Biochemist: The target is the divalent-cation tolerance protein CutA, from Myxococcia.

Target sequence: MSHRVVLCTCPPDVAEGIARQVVEGRIAACVNIVPAVQSVYRWEGKMCADAESLLIIKTTSSRVSELTERLLEIHPYDVPEVIALPIESDVGNARYLQWLTAESEG

Starting binder: GDEEIDRMTLEELWAEFDRNHRRLRREGKLPVGPKGSDDPEVAANDFRLRRIFREIDRQEREAAAQ

Computed backbone of the complex, before any changes:
């Protein structure tokens, strides 16, 4: 079973609610919330900077599509940042990774 | 508890939010990203989402107190 980190930014006042939804739905095992990041980007030719929260979501590769769909269903933005990164296989804390798998089999 | 009979259930709150969210996305009214939107229908639906999260918190506090 492969594992993934999914990064998602959102307005700070909905970060905890979104995080709880995906964990309670068992489509993610855990979420770390970085409460304050500044997102810098270009929009319509202008440089923008906005305060957001960053969700660091841990799940299995098999749940990423469902997780993405759920985030899109509740996220305030039309095109939210939802990107997945692989977690390296066969290294790290094996007991933690086993727990991660068990809590994502909802 | 002492909740009013006409209070919407969490299921009803989610259904209302989902219906409006899908419509707003289909109509191209949702903000693309963090820049936000001045559309009052978007603001109303953002409020519905926050209301849902507050209601979940309220129900959890009541369960813990029992």
């Amino acid at each position: 079973m492969s594992h993934r980190v999914v990064l998602c930014t959102c307005p700070p006042d909905v970060a905890e609610g979104i995080a709880r939804q995906v964990v309670e739905g068992r489509i993610a095992a855990c979420v770390n919330i970085v409460p304050a990041v500044q997102s810098v980007y270009r929009w319509e030719g202008k440089m923008c900077a906005d305060a957001e929260s960053l969700l660091i979501i841990k799940t299995t590769s098999s749940r990423v599509s469902e997780l993405t769909e759920r985030l899109l269903e509740i996220h305030p933005y039309d095109v939210p940042e939802v990107i997945a990164l692989p977690i390296e296989s066969d290294v790290g804390n094996a007991r933690y990774l086993q727990w991660l798998t068990a809590e994502s089999e909802g | 508890g002492d909740e009013e009979i006409d209070r919407m259930t969490l299921e009803e709150l989610w259904a209302e939010f989902d219906r409006n969210h899908r419509r707003l996305r289909r109509e191209g009214k949702l903000p693309v990203g963090p820049k936000g939107s001045d559309d009052p229908e978007v603001a109303a639906n953002d409020f519905r989402l926050r209301r849902i999260f507050r209601e979940i918190d309220r129900q959890e506090r009541e369960a813990a107190a029992q």

Structural biologist: All the structures and binding effects here are predictions, not measurements, and may be mistaken.

Biochemist: The first step puts leucine in place of Phe53, in the binder's third helix. What does the phenylalanine touch?

Structural biologist: It lies against Val14, Gly17 and Ile18 of the target. The edit brings a large predicted loss, and the binder no longer has a reliable modelled position. Glycine has no side chain, so Gly17 probably leaves a shallow hollow that a flat ring covers better than leucine does.

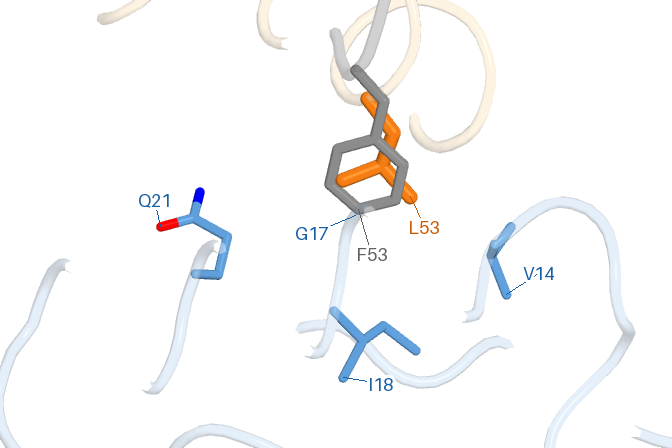
Leucine in place of Phe53 near target Val14, Gly17 and Ile18, with the old side chain gray, the new one orange and target residues blue. The close-ups each come from a single predicted structure, whose polar contacts are dashed; the text counts only contacts that most of the models share.

Biochemist: What about isoleucine in place of Phe53, against the same patch?

Structural biologist: Another large predicted loss, with the binder's placement uncertain. Isoleucine is hydrophobic too, so the ring's size and shape seem to matter.

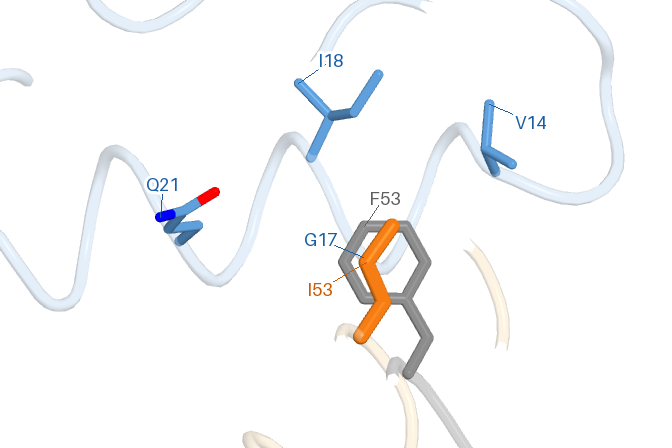
Isoleucine in place of Phe53, beside target Val14, Gly17 and Ile18.

Biochemist: And valine in place of Gly33, in the binder's loop?

Structural biologist: The glycine only grazes the target's Tyr77, yet the predicted loss is large and no dependable complex emerges. A side chain here may crowd the loop or prevent a backbone bend that glycine allows.

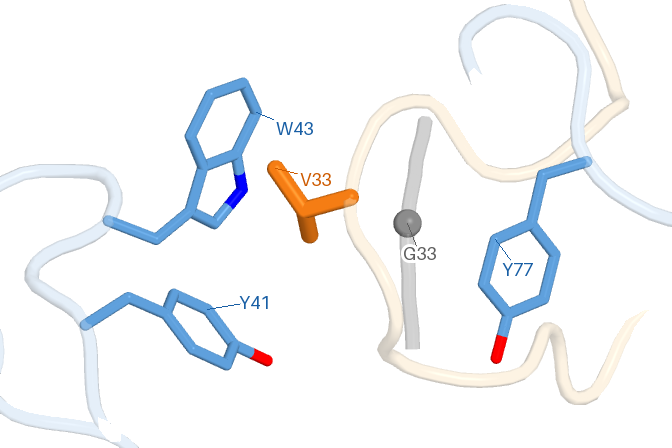
Valine in place of Gly33, near target Tyr41, Trp43 and Tyr77.

Biochemist: Next come asparagine in place of Arg25 and tyrosine in place of Arg50, together. What do those arginines do?

Structural biologist: Arg25, in the second helix, hydrogen bonds to the target's backbone at Leu72 and Tyr77 and forms a salt bridge with Asp78. Arg50, in the third, rests on target Asp13 and Val14, pairing its charge with Asp13. The result is a large predicted loss, without a trustworthy binding position. Removing positive partners for both aspartates could explain it, but I cannot divide the blame.

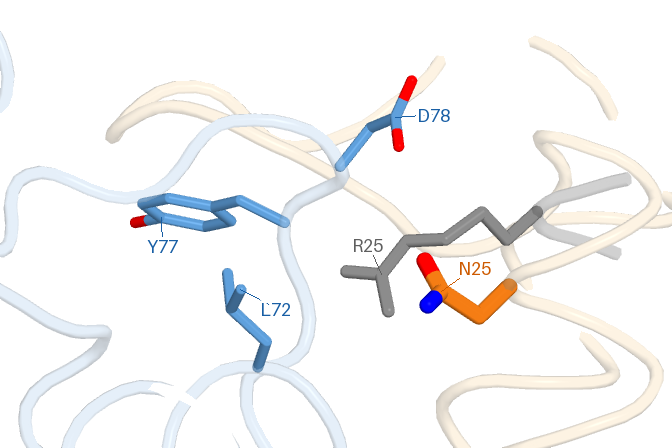
Asparagine in place of Arg25, with target Leu72, Tyr77 and Asp78.

Biochemist: Suppose the only edit is histidine in place of Arg25, the partner of target Asp78.

Structural biologist: The prediction is essentially unchanged, so the starting design remains the current lead. His25 hydrogen bonds to Asp78. Elsewhere, among other shifts, binder Arg54 gains a salt bridge to target Asp13 while binder Glu60 loses one to target Arg20. A hydrogen bond can apparently stand in for the charge pair at position 25.

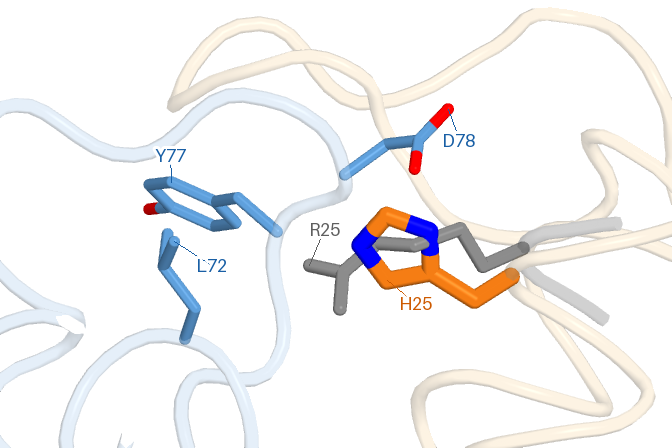
Histidine in place of Arg25, with target Leu72, Tyr77 and Asp78.

Biochemist: How does methionine in place of Leu49 fare?

Structural biologist: This third-helix leucine makes only light contact with target Val14, Ile74 and Pro76. Replacing it gives a large predicted loss and leaves the docking unresolved. Such faint contacts don't explain that, though leucine might help hold the binder's own shape.

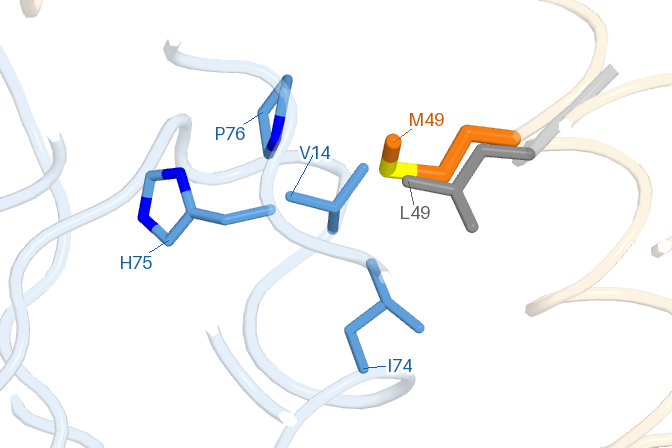
Methionine in place of Leu49, near target Val14, Ile74 and Pro76.

Biochemist: What happens with isoleucine in place of Trp14, in the binder's second helix?

Structural biologist: The tryptophan leans on the target's Gln21 and Ile74. A large predicted loss follows, with no convincing arrangement of the two chains. Isoleucine is probably too small to cover the surface that the double ring spans.

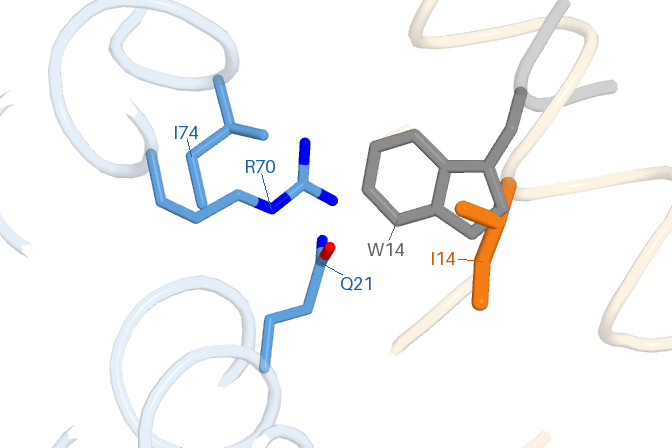
Isoleucine in place of Trp14, near target Gln21, Arg70 and Ile74.

Biochemist: Now take glutamine in place of Arg25 with histidine in place of Phe53.

Structural biologist: Those positions meet the target at Asp78 and at the patch around Gly17, respectively. Together the edits cause a large predicted loss, and the binder's position is unclear. Given the earlier single edits, I suspect the smaller, more polar ring at 53, but neither edit is isolated.

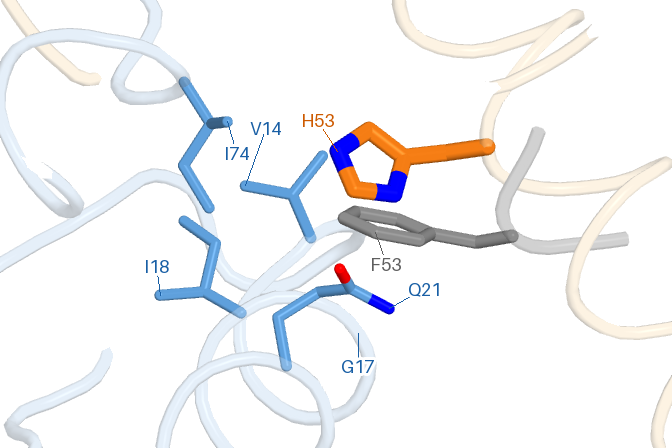
Histidine in place of Phe53, beside target Val14, Gly17, Ile18 and Ile74.

Biochemist: And threonine in place of Phe53 alone, facing target Val14, Gly17 and Ile18?

Structural biologist: It too is a large predicted loss, with no settled complex. A short, partly polar side chain would presumably leave much of that patch uncovered.

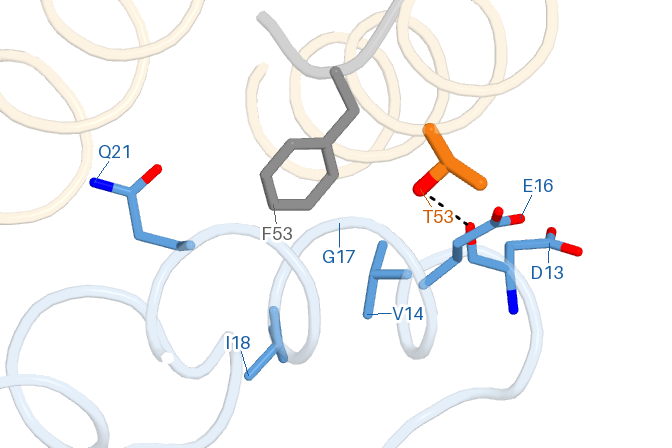
Threonine in place of Phe53, near target Val14, Gly17 and Ile18.

Biochemist: The next step combines histidine in place of Lys35 with lysine in place of Arg50.

Structural biologist: Lys35, in the binder's loop, lies on target Trp43 and hydrogen bonds through its backbone to Tyr41, while Arg50 meets target Asp13 and Val14. This is a predicted gain, and both edits enter the current lead. The new residues keep the same contacts, including the salt bridge, so the cause isn't evident. Histidine's ring may suit its aromatic neighbours, but neither edit can be credited alone.

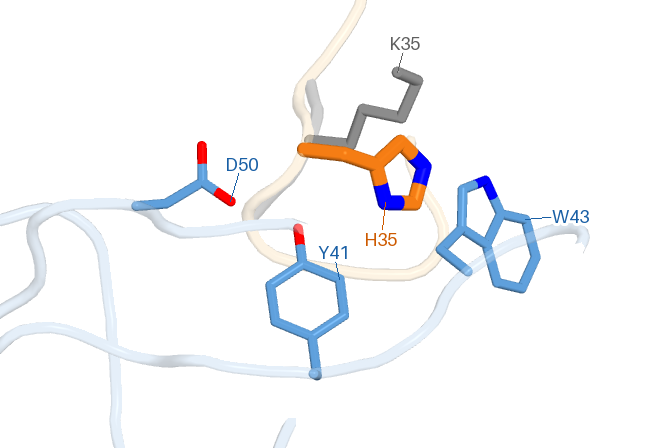
Histidine in place of Lys35, with target Tyr41, Trp43 and Asp50.

Biochemist: On that background, what does leucine in place of Phe53 do?

Structural biologist: The ring still covers target Val14, Gly17 and Ile18, and exchanging it brings a large predicted loss. This time there is a modelled complex to inspect. Leu53 retains only Val14, and contacts shift elsewhere, with binder Leu30 leaving target Asp78. That supports the idea that leucine cannot span the patch.

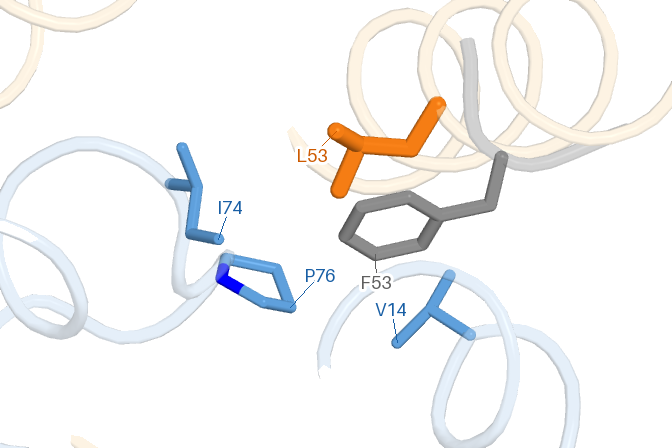
Leucine in place of Phe53, with target Val14, Ile74 and Pro76.

Biochemist: What about phenylalanine in place of His21, together with leucine in place of Gly33?

Structural biologist: His21, in the binder's second helix, hydrogen bonds to the backbone of target His75, and Gly33 brushes target Tyr77. The pair produces a large predicted loss and no reliable docking. Phenylalanine cannot make that hydrogen bond, and leucine may disturb the loop as valine seemed to. Either could be responsible.

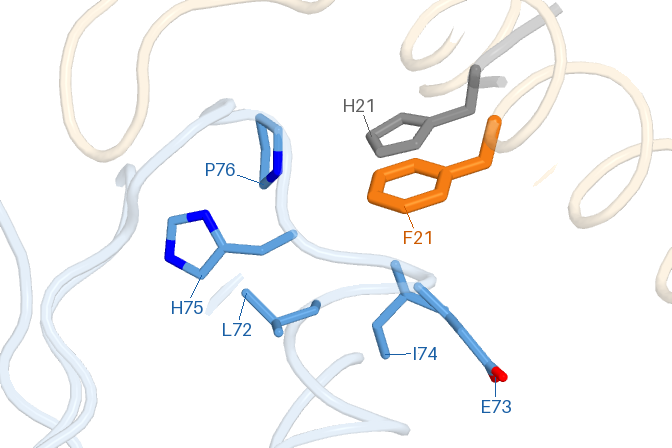
Phenylalanine in place of His21, near target Glu73, Ile74 and His75.

Biochemist: Then there is aspartate in place of Pro31, in the binder's loop.

Structural biologist: The proline shares a main-chain hydrogen bond with target Asp78. The predicted loss is large, and the binder cannot be placed with confidence. Aspartate could make the same bond in principle, so proline's rigidity may be what positions it. Repulsion from Asp78 might add to the cost.

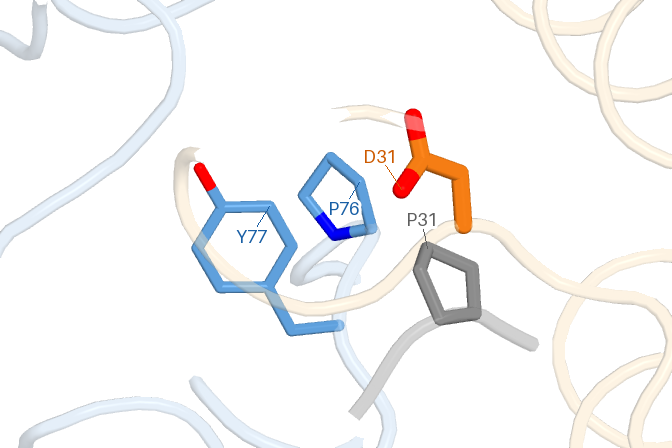
Aspartate in place of Pro31, near target Pro76 and Tyr77.

Biochemist: How about histidine in place of Pro31, at that same backbone contact?

Structural biologist: Again a large predicted loss, with an uncertain complex. Histidine carries no negative charge, which makes the missing proline ring the likelier common cause.

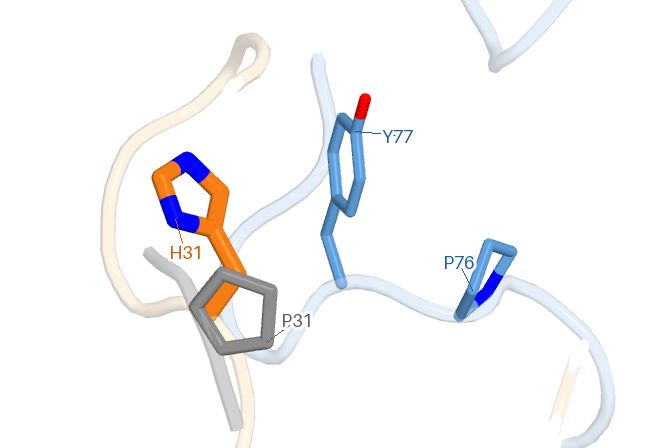
Histidine in place of Pro31, near target Pro76 and Tyr77.

Biochemist: What comes of tyrosine in place of Phe47, in the binder's third helix?

Structural biologist: Phe47 has no consistent contact with the target. The edit yields a predicted gain and joins the current lead. Tyr47 makes no steady contact either, but binder His21 adds a hydrogen bond to the backbone of target Glu73. Binder Arg25 trades its hydrogen bond to target Leu72 for packing, and binder Leu30 and Leu49 lose contacts. Any benefit is presumably indirect, and these shifts don't explain it, since similar ones accompanied the loss with Leu53.

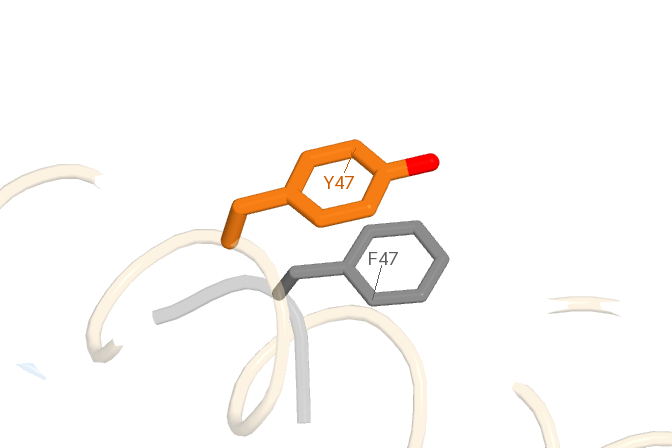
Tyrosine in place of Phe47, with no target residue close enough to be drawn.

Biochemist: Consider alanine in place of Phe53, along with histidine in place of Arg61.

Structural biologist: In the current lead, Phe53 reaches target Gln21 and Ile74 as well as Val14, Gly17 and Ile18. Binder Arg61 sits against target Arg20, a like charge. This step is a large predicted loss, with no credible binding position. Any relief from repulsion is probably outweighed by removing the ring, although the two effects aren't separated.

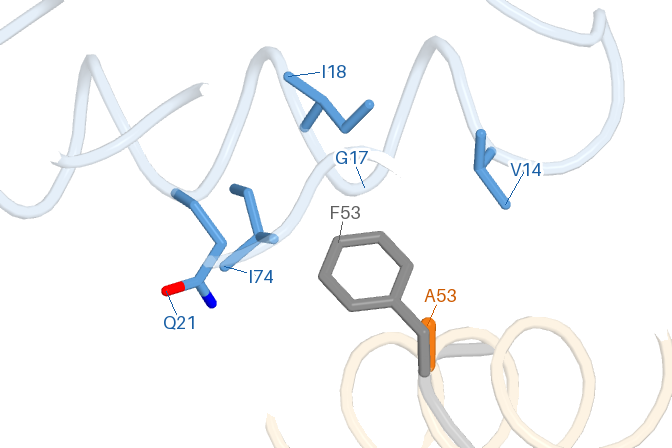
Alanine in place of Phe53, near target Val14, Gly17, Ile18, Gln21 and Ile74.

Biochemist: And glutamine in place of Phe53, over that same surface?

Structural biologist: The outcome is a large predicted loss, and the docking is again indeterminate. Glutamine has length, but its flexible chain and polar tip probably suit this mostly hydrophobic patch poorly.

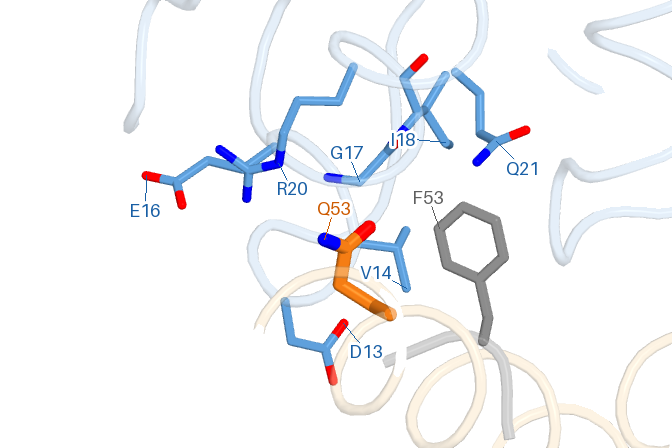
Glutamine in place of Phe53, near target Val14, Gly17, Ile18 and Gln21.

Biochemist: What about arginine in place of Lys50, restoring the original residue?

Structural biologist: The lysine touches target Pro11, Asp13, Val14 and Pro76, with a salt bridge to Asp13. The reversal gives a predicted gain and is kept. Arg50 preserves the bridge and still lies along Pro11, Val14 and Pro76. The contacts hardly differ, but its broad, flat charged group may fit better. This hints that His35 drove the earlier paired gain, though the background now also includes Tyr47.

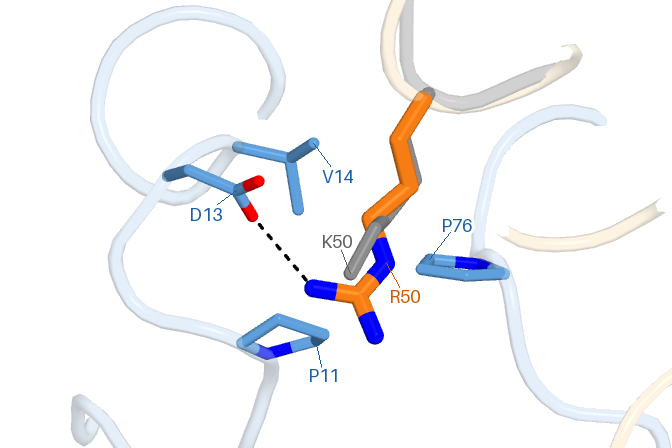
Arginine in place of Lys50, with target Pro11, Asp13, Val14 and Pro76.

Biochemist: Which design comes out best overall?

Structural biologist: The current lead, with histidine in place of Lys35 and tyrosine in place of Phe47. It shows a large predicted gain over the start and a confidently modelled interface.

Final binder: GDEEIDRMTLEELWAEFDRNHRRLRREGKLPVGPHGSDDPEVAANDYRLRRIFREIDRQEREAAAQ

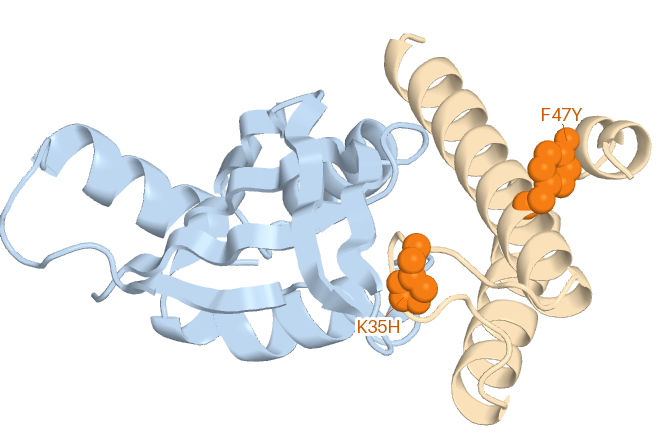
The whole final complex, with the target pale blue, the binder pale orange and the side chains that differ from the start as orange spheres.

Biochemist: So what does this target want from a binder?

Structural biologist: The predictions favor broad aromatic side chains on its helical surface: binder Phe53 over target Val14, Gly17 and Ile18, and binder Trp14 against target Gln21 and Ile74. Every replacement tried at either position comes with a large predicted loss.

They also favor keeping the binder's loop shape, with Pro31 and Gly33 intact, so that Pro31 and Val32 can pair with the backbone of target Asp78 and Val79. Binder His35 suits target Tyr41 and Trp43, hydrogen bonding to both in the final model.

Among the polar contacts, binder His21 meets the target's backbone at Glu73 and His75. Arginine or histidine at binder position 25 serves target Asp78, and arginine is preferred to lysine at 50 for target Asp13. Tyrosine is favored at binder position 47, although it makes no steady contact.

The things to avoid are smaller or more polar residues at 53, a side chain at 33, loss of the proline at 31, and assuming that a lightly contacting residue such as binder Leu49 is free to change.